A glutamate on a strand near the N-terminus stands out in this site on the target, a PPC domain-containing protein, because both CDR1 and CDR3 of the starting nanobody reach it. The rest of the site takes in the end of a helix, the loop that follows it and several neighbouring segments.

Target sequence: MIYREDERILFIRMDDGENFVENLEKVLREAGVTSGVIISGVGMLRDLEIGWFNVEKMVYEKEQISVPHELVSISGNISLLEGNPFPHMHVSHAGPSRALSGGHLFSGIVCNTVELFILKAPLLELKRVASKGFKALE

Starting nanobody: QVQLVESGGALVQPGGSLRLSCAASGFTLSKKSVRWYRQAPGKEREWVAGMSGVGGITSYEDSVKGRFTISRDDARNTVYLQMNSLKPEDTAVYYCNVLLGVHYWGQGTQVTVSS

The two are predicted to dock like this:
């Protein structure tokens, strides 16, 4: 894994076999990104854990996807949860069939590479608080 | 011109303490993110601790958490690293860093932990 930054942008390249969420959280701590926006991310992920929030049950329903999928898009934001940088991310992804799927990203392993760009927005001072089975942004 | 000057590095015994200082000039330190890095012989430079400019949020590398404390004195334009319970593996040149469009580094200060 490598990362580079200027005052506004954080670039991260992750390598094959790296834990996507753990490495992202590590870089966010090292670069001091306490509030931000995920601008783009492309690459491949395997061993995906994807969720859908069931509003009737007020819980996430999770799916495990072991085979590699193209990371077609990622949207998300960075905020503080209990004083730590916390990435909230949704992805779209496609497997060998090219069928598109997606949801809330809980975990994944980098397959081949992932390239990620983040806009830093420190003056927003975004925080997460517990709300009705999920963590709302304030 | 932007300048960072580290000081306070010394030879200490295991279990000892040191306080490093980073004096900044050519810019106002207030509201800037600041970081400490270290480089041991034959190793890559590694992040040690950071403090955000907005909100003063501190973070630490796992091996120093609970032993090291980053702080700042904006009136003196200075950042500090208090290092307690020092171990031989803490032996390194310590650098402070700020990002002002590009990364600025000090010259570093040598910390040696040896019996």
């Amino acid at each position: 894994m490598i990362y580079r930054e200027d005052e506004r942008i954080l670039f991260i390249r992750m390598d094959d076999g790296e834990n996507f969420v753990e490495n992202l959280e590590k870089v966010l701590r090292e670069a001091g990104v306490t509030s931000g926006v995920i601008i783009s991310g492309v690459g491949m992920l395997r061993d995906l854990e994807i969720g859908w929030f069931n509003v009737e049950k007020m819980v996430y329903e999770k799916e495990q996807i072991s085979v590699p999928h193209e990371l077609v898009s990622i949207s998300g934001n960075i905020s503080l949860l209990e004083g730590n940088p916390f990435p909230h991310m949704h992805v779209s992804h496609a497997g060998p069939s090219r069928a598109l799927s997606g949801g809330h990203l809980f975990s994944g392993i980098v397959c081949n590479t992932v390239e990620l760009f983040i806009l830093k927005a420190p003056l927003l001072e975004l925080k997460r608080v517990a709300s009705k089975g999920f963590k709302a942004l304030e | 011109q932007v300048q960072l000057v580290e000081s306070g590095g010394a030879l200490v015994q295991p279990g000892g303490s040191l306080r490093l200082s980073c004096a900044a000039s050519g810019f106002t330190l207030s509201k800037k993110s600041v970081r400490w890095y270290r480089q041991a012989p034959g190793k890559e430079r590694e992040w040690v601790a950071g403090m955000s400019g907005v909100g003063g949020i501190t973070s630490y590398e796992d091996s120093v958490k609970g032993r090291f404390t980053i702080s700042r004195d904006d009136a003196r334009n200075t950042v500090y690293l208090q290092m307690n319970s020092l171990k031989p593996e803490d032996t390194a040149v310590y650098y402070c860093n700020v990002l002002l469009g590009v990364h600025y580094w000090g010259q570093g200060t040598q910390v040696t932990v040896s019996s």

All structures and effects described here come from computation, and none has been measured experimentally. Residues are numbered sequentially along each chain, not by an antibody scheme.

In the starting complex, Arg35 of the binder's CDR1 forms a salt bridge with target Glu5, while CDR3 lies along Glu5, Asp6 and Glu7. Framework Trp47 rests on the target's helical Arg29 and Glu30. In CDR2, Val54 meets target Pro122, Leu123 and Glu125, Ile57 lies against Thr34 and Leu80, and Ser59 hydrogen-bonds to the backbone of Arg29. Each variant is made from the current lead, initially this design, and compared with it.

With S52G, predicted affinity falls. Ser52 in CDR2 only grazes target Thr34, yet the glycine variant cannot be placed reliably on the target. So faint a contact hardly explains the result, although glycine may make the loop too flexible.

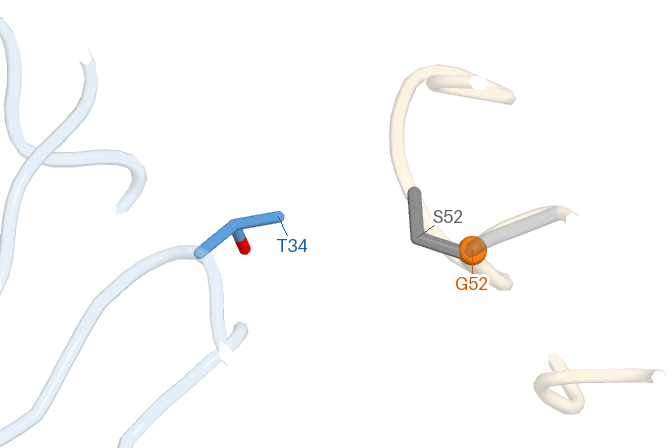
S52G laid onto the earlier design's pose beside target Thr34, with the old side chain in gray, the new one in orange and the target's residues in blue. Each close-up shows one of several predicted models, with close polar atoms joined by dashes; the discussion ignores those that don't recur across predictions.

L29I+K31F ranks lower than the current lead. Neither Leu29 nor Lys31, both in the binder's CDR1, has a persistent contact with the target, and the variant has no dependable binding pose. An altered loop shape is possible, but the contacts offer no explanation.

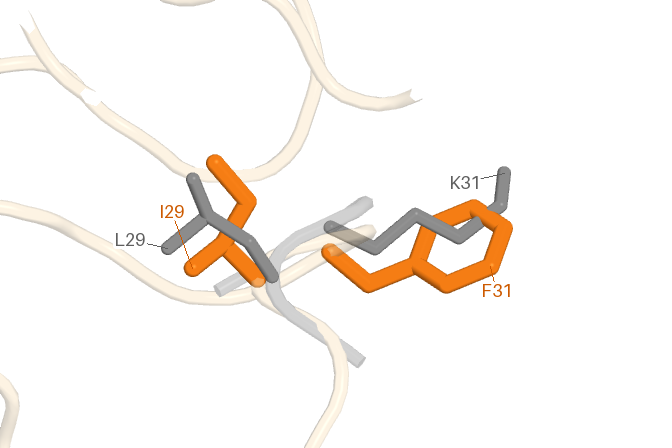
L29I+K31F laid onto the earlier design's pose, with no target residue near enough to be drawn.

Computed binding goes down with S52G+I57G. Besides repeating the glycine at position 52, this variant removes the CDR2 side chain that lies against target Thr34 and Leu80, and the model finds no convincing complex. Lost nonpolar contact and a looser backbone could both contribute.

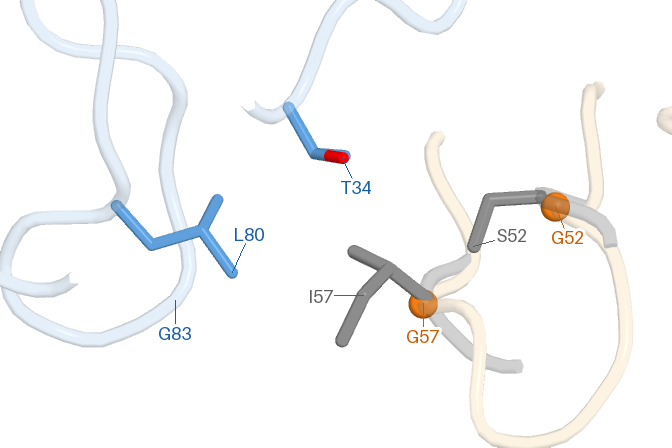
S52G+I57G superimposed on the earlier design's pose, with target Thr34, Leu80 and Gly83.

The CDR2 pair G55D+S59T is less likely to bind, by the model. In the current lead, Gly55 brushes target Glu125 and Ser59 bonds to the Arg29 backbone, whereas the variant's placement is uncertain. An aspartate near Glu125 might be repelled, but its effect cannot be separated from that of the threonine.

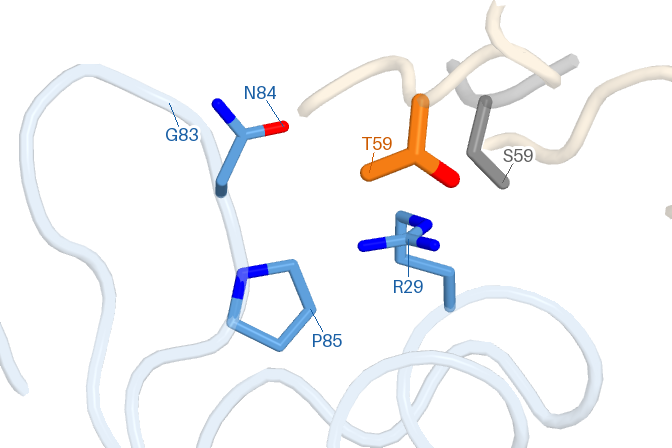
S59T with target Arg29, Gly83, Asn84 and Pro85.

For R35P, predicted affinity decreases. Although it sits near the like-charged target Lys120, the binder's Arg35 pairs with Glu5, rests on Ala31 and hydrogen-bonds to that alanine's backbone. Proline can supply neither the charge nor the hydrogen bond and may distort the local backbone, which would account for the lack of a well-defined pose.

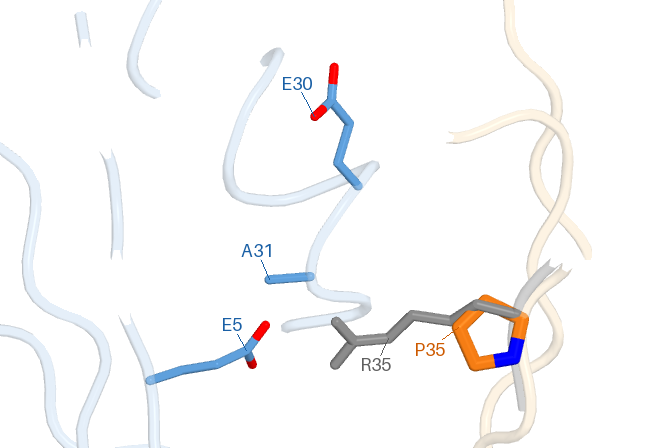
R35P laid onto the earlier design's pose, with target Glu5, Glu30 and Ala31.

S52I+I57S ranks lower, so the starting design remains the current lead. The exchange puts bulk where Ser52 skims target Thr34 and leaves a small polar group where Ile57 covered Thr34 and Leu80. No trustworthy pose emerges, suggesting that a hydrophobic side chain cannot simply be moved between these CDR2 positions.

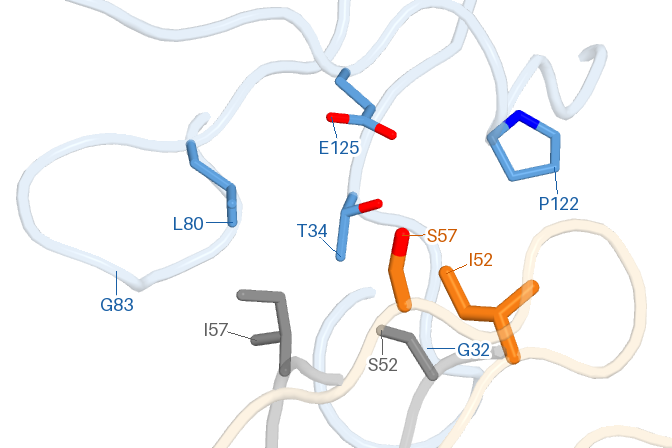
S52I+I57S among target Gly32, Thr34, Leu80, Gly83, Pro122 and Glu125.

With L100V, predicted affinity rises, and the variant becomes the current lead. This CDR3 residue makes only glancing contact with target Glu7, whether it is leucine or valine, so the contacts do not explain the gain. The shorter, β-branched side chain may suit the loop's conformation.

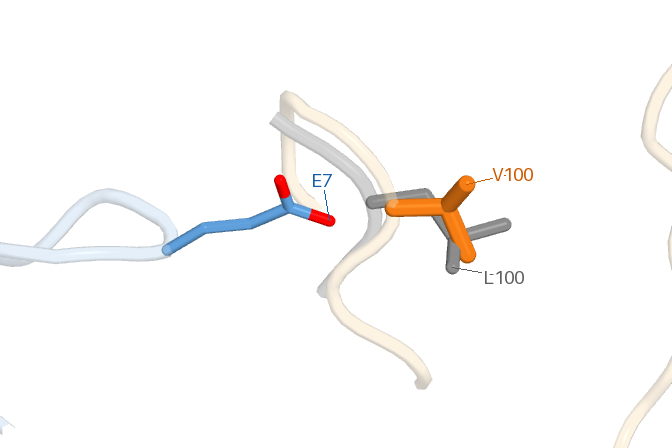
L100V beside target Glu7.

I57T makes computed binding go down. Threonine keeps this CDR2 position in contact with target Thr34 but no longer reaches Leu80. A leucine side chain offers nothing to a hydroxyl group, so the likely cost is the loss of hydrophobic packing.

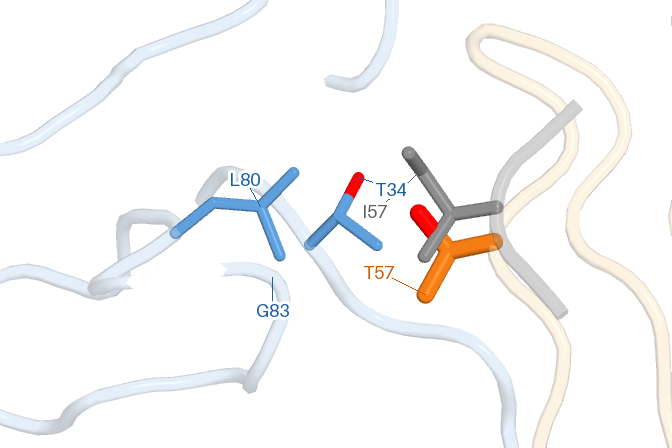
I57T with target Thr34, Leu80 and Gly83.

L29I+I57V leaves predicted affinity about the same and is not carried forward. Binder position 29 still has no lasting contact with the target, while Val57 lies against both Thr34 and Leu80, as isoleucine does. Valine has nearly the shape of threonine, so the comparison suggests that nonpolar character matters more here than isoleucine's extra carbon.

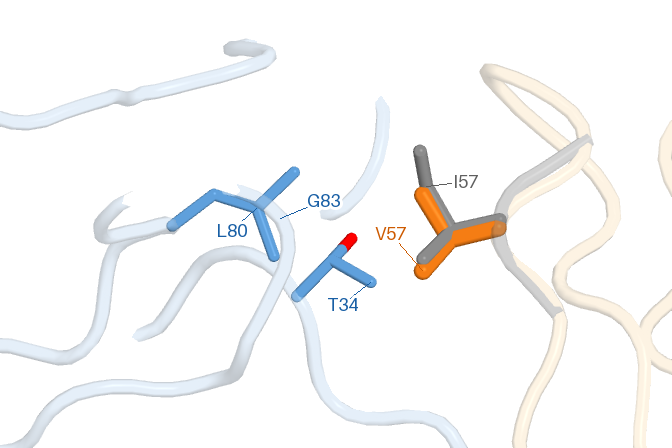
I57V beside target Thr34, Leu80 and Gly83.

With S52P+S59F, predicted affinity increases greatly, and both CDR2 substitutions pass into the current lead. Pro52 settles against target Gly32, where serine had only grazed Thr34. Phe59 gives up the hydrogen bond to the Arg29 backbone and instead spreads across target Arg29, Gly32, Thr34 and Pro85. Glycine leaves the target backbone accessible, and together with proline and the aliphatic parts of arginine and threonine it plausibly makes a good seat for an aromatic ring. Pro52 may also stiffen CDR2, though neither substitution can be credited alone.

The interface shifts elsewhere too. Binder Ile57 trades target Thr34 for Gly83, Val54 leaves Leu123, and Gly101 in CDR3 gains a main-chain hydrogen bond with the backbone of Glu7.

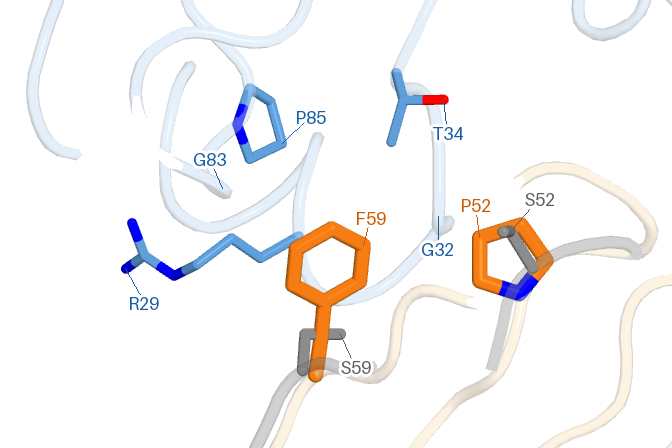
S52P+S59F with target Arg29, Gly32, Thr34, Gly83 and Pro85.

S33D+I57V ranks higher and takes over as the current lead. The substituted residues reveal little: Asp33 in CDR1 skims target Ala31 just as serine did, and Val57 keeps isoleucine's contacts with Leu80 and Gly83. The new contacts lie elsewhere, as binder Arg35 bonds to the backbone of target Glu30, Trp47 rests on Arg29 and Pro52 reaches Thr34. The pair may let the nanobody sit more snugly, but the share of each substitution is unresolved.

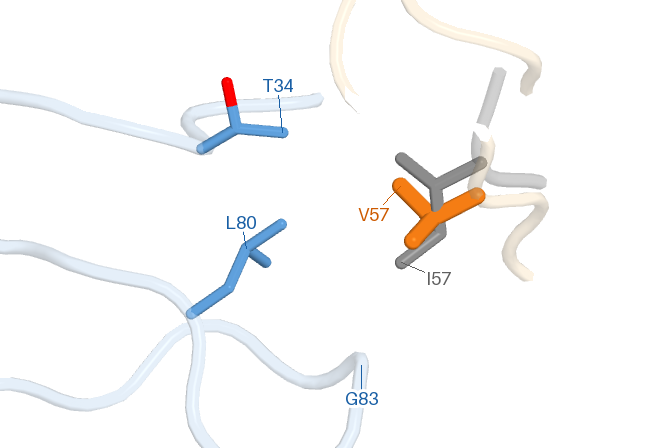
I57V with target Thr34, Leu80 and Gly83 nearby.

Predicted affinity falls with P52I. Isoleucine touches the same target residues as proline, Gly32 and Thr34, but its CDR2 neighbours are disturbed. Phe59 loses target Gly32, Val57 loses Gly83, and Val54 moves from Pro122 to Leu123. Proline's value may therefore lie in a compact shape that keeps the rest of the loop in position.

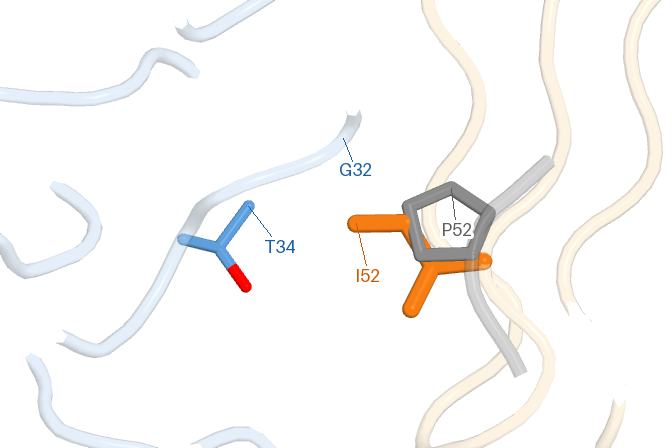
P52I against target Gly32 and Thr34.

F59Y leaves computed binding essentially unchanged, and the current lead keeps phenylalanine. Tyrosine stays on target Arg29 and Pro85 and adds a hydrogen bond to the Gly83 backbone, but it gives up Gly32 and Thr34, while binder Trp47 loses Arg29. The new polar bond appears to offset the lost packing and no more.

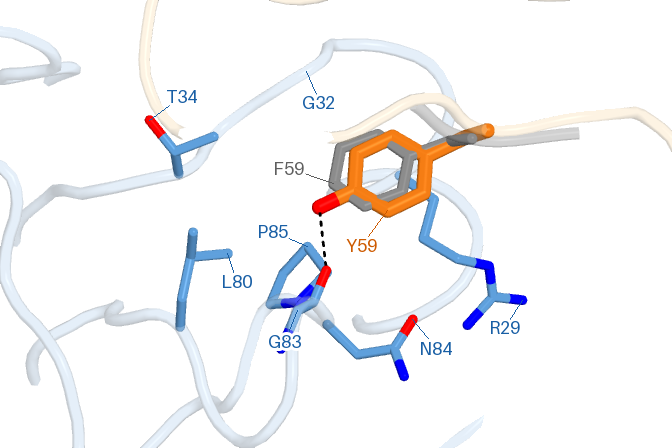
F59Y among target Arg29, Gly32, Thr34, Leu80, Gly83, Asn84 and Pro85.

P52R+F59M is far less likely to bind, by the model. The local contacts would not suggest it: Arg52 retains target Gly32 and Thr34, reaches Pro122, and hydrogen-bonds to Thr34 and to the backbones of Gly32 and Pro122. Met59 touches the same residues as phenylalanine. However, binder Val54 loses Pro122, Val57 loses Gly83, and Gly101 loses its bond to the Glu7 backbone. Accommodating a long, charged side chain may displace the binder, and flexible methionine may be a poor substitute for a flat ring. Either or both could be responsible.

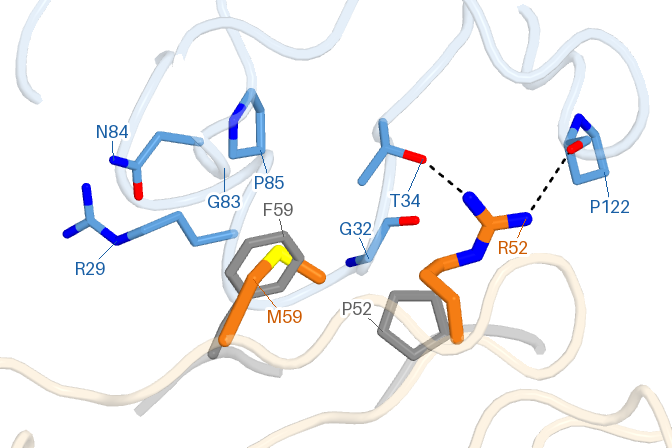
P52R+F59M with target Arg29, Gly32, Thr34, Gly83, Asn84, Pro85 and Pro122.

D33Y+P52V ranks about level with the current lead and is not adopted. Where aspartate only brushed target Ala31, Tyr33 lies along Glu30, Ala31 and Gly32 and bonds to the Arg29 backbone. Val52, however, has only a light touch on Gly32 and Thr34, against which proline sat closely. Binder Arg35 loses its hydrogen bond and packing with Ala31, although it also escapes the nearby charge of Lys120. These gains and losses seem to cancel.

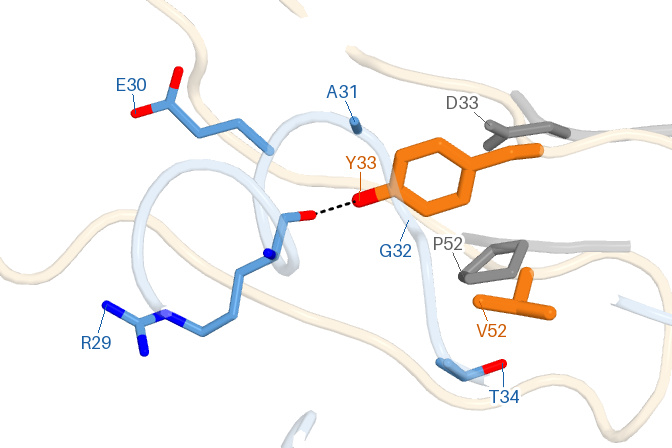
D33Y+P52V with target Arg29, Glu30, Ala31, Gly32 and Thr34.

The best design overall is therefore S33D+S52P+I57V+S59F+L100V. Its predicted affinity is far above that of the starting nanobody, and its interface is modelled with confidence.

Final sequence: QVQLVESGGALVQPGGSLRLSCAASGFTLSKKDVRWYRQAPGKEREWVAGMPGVGGVTFYEDSVKGRFTISRDDARNTVYLQMNSLKPEDTAVYYCNVLVGVHYWGQGTQVTVSS

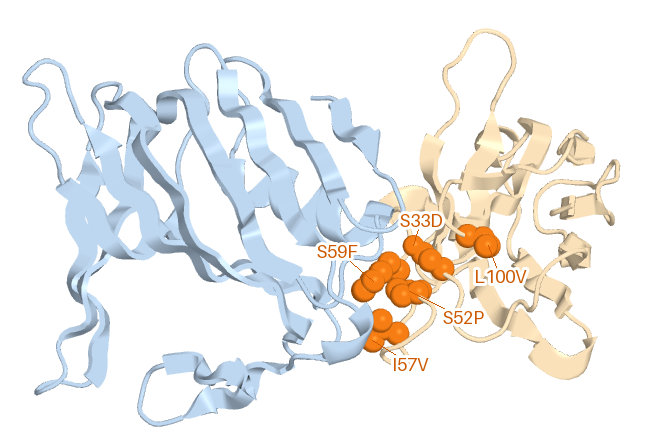
The whole final complex, with the target in pale blue, the binder in pale orange and the side chains that differ from the start as orange spheres.

For this target, the predictions favor a binder that combines a closely fitted, largely nonpolar CDR2 with polar anchors on the acidic stretch from Glu5 to Glu7. In CDR2, they favor an aromatic ring at position 59 over target Arg29 and Pro85, a compact residue such as proline at 52 against Gly32 and Thr34, and valine or isoleucine at 57 against Leu80. Binder Arg35 supplies the salt bridge to Glu5 and bonds to the backbone at the helix end. CDR3, with valine preferred to leucine at 100, holds the acidic stretch through Leu99, the Gly101 backbone and His103. Those CDR3 contacts, like Trp47 on the target helix and Val54 on Pro122, are part of the modelled interface but are not tested by substitution.

The predictions disfavor proline at binder position 35, glycine or isoleucine at 52, arginine at 52 together with methionine at 59, and small polar residues at 57. Extra hydrogen bonds bring no computed advantage in the variants where neighbouring residues lose their packing, so the favored side chains are those that fit their own patch while leaving the rest of the interface seated.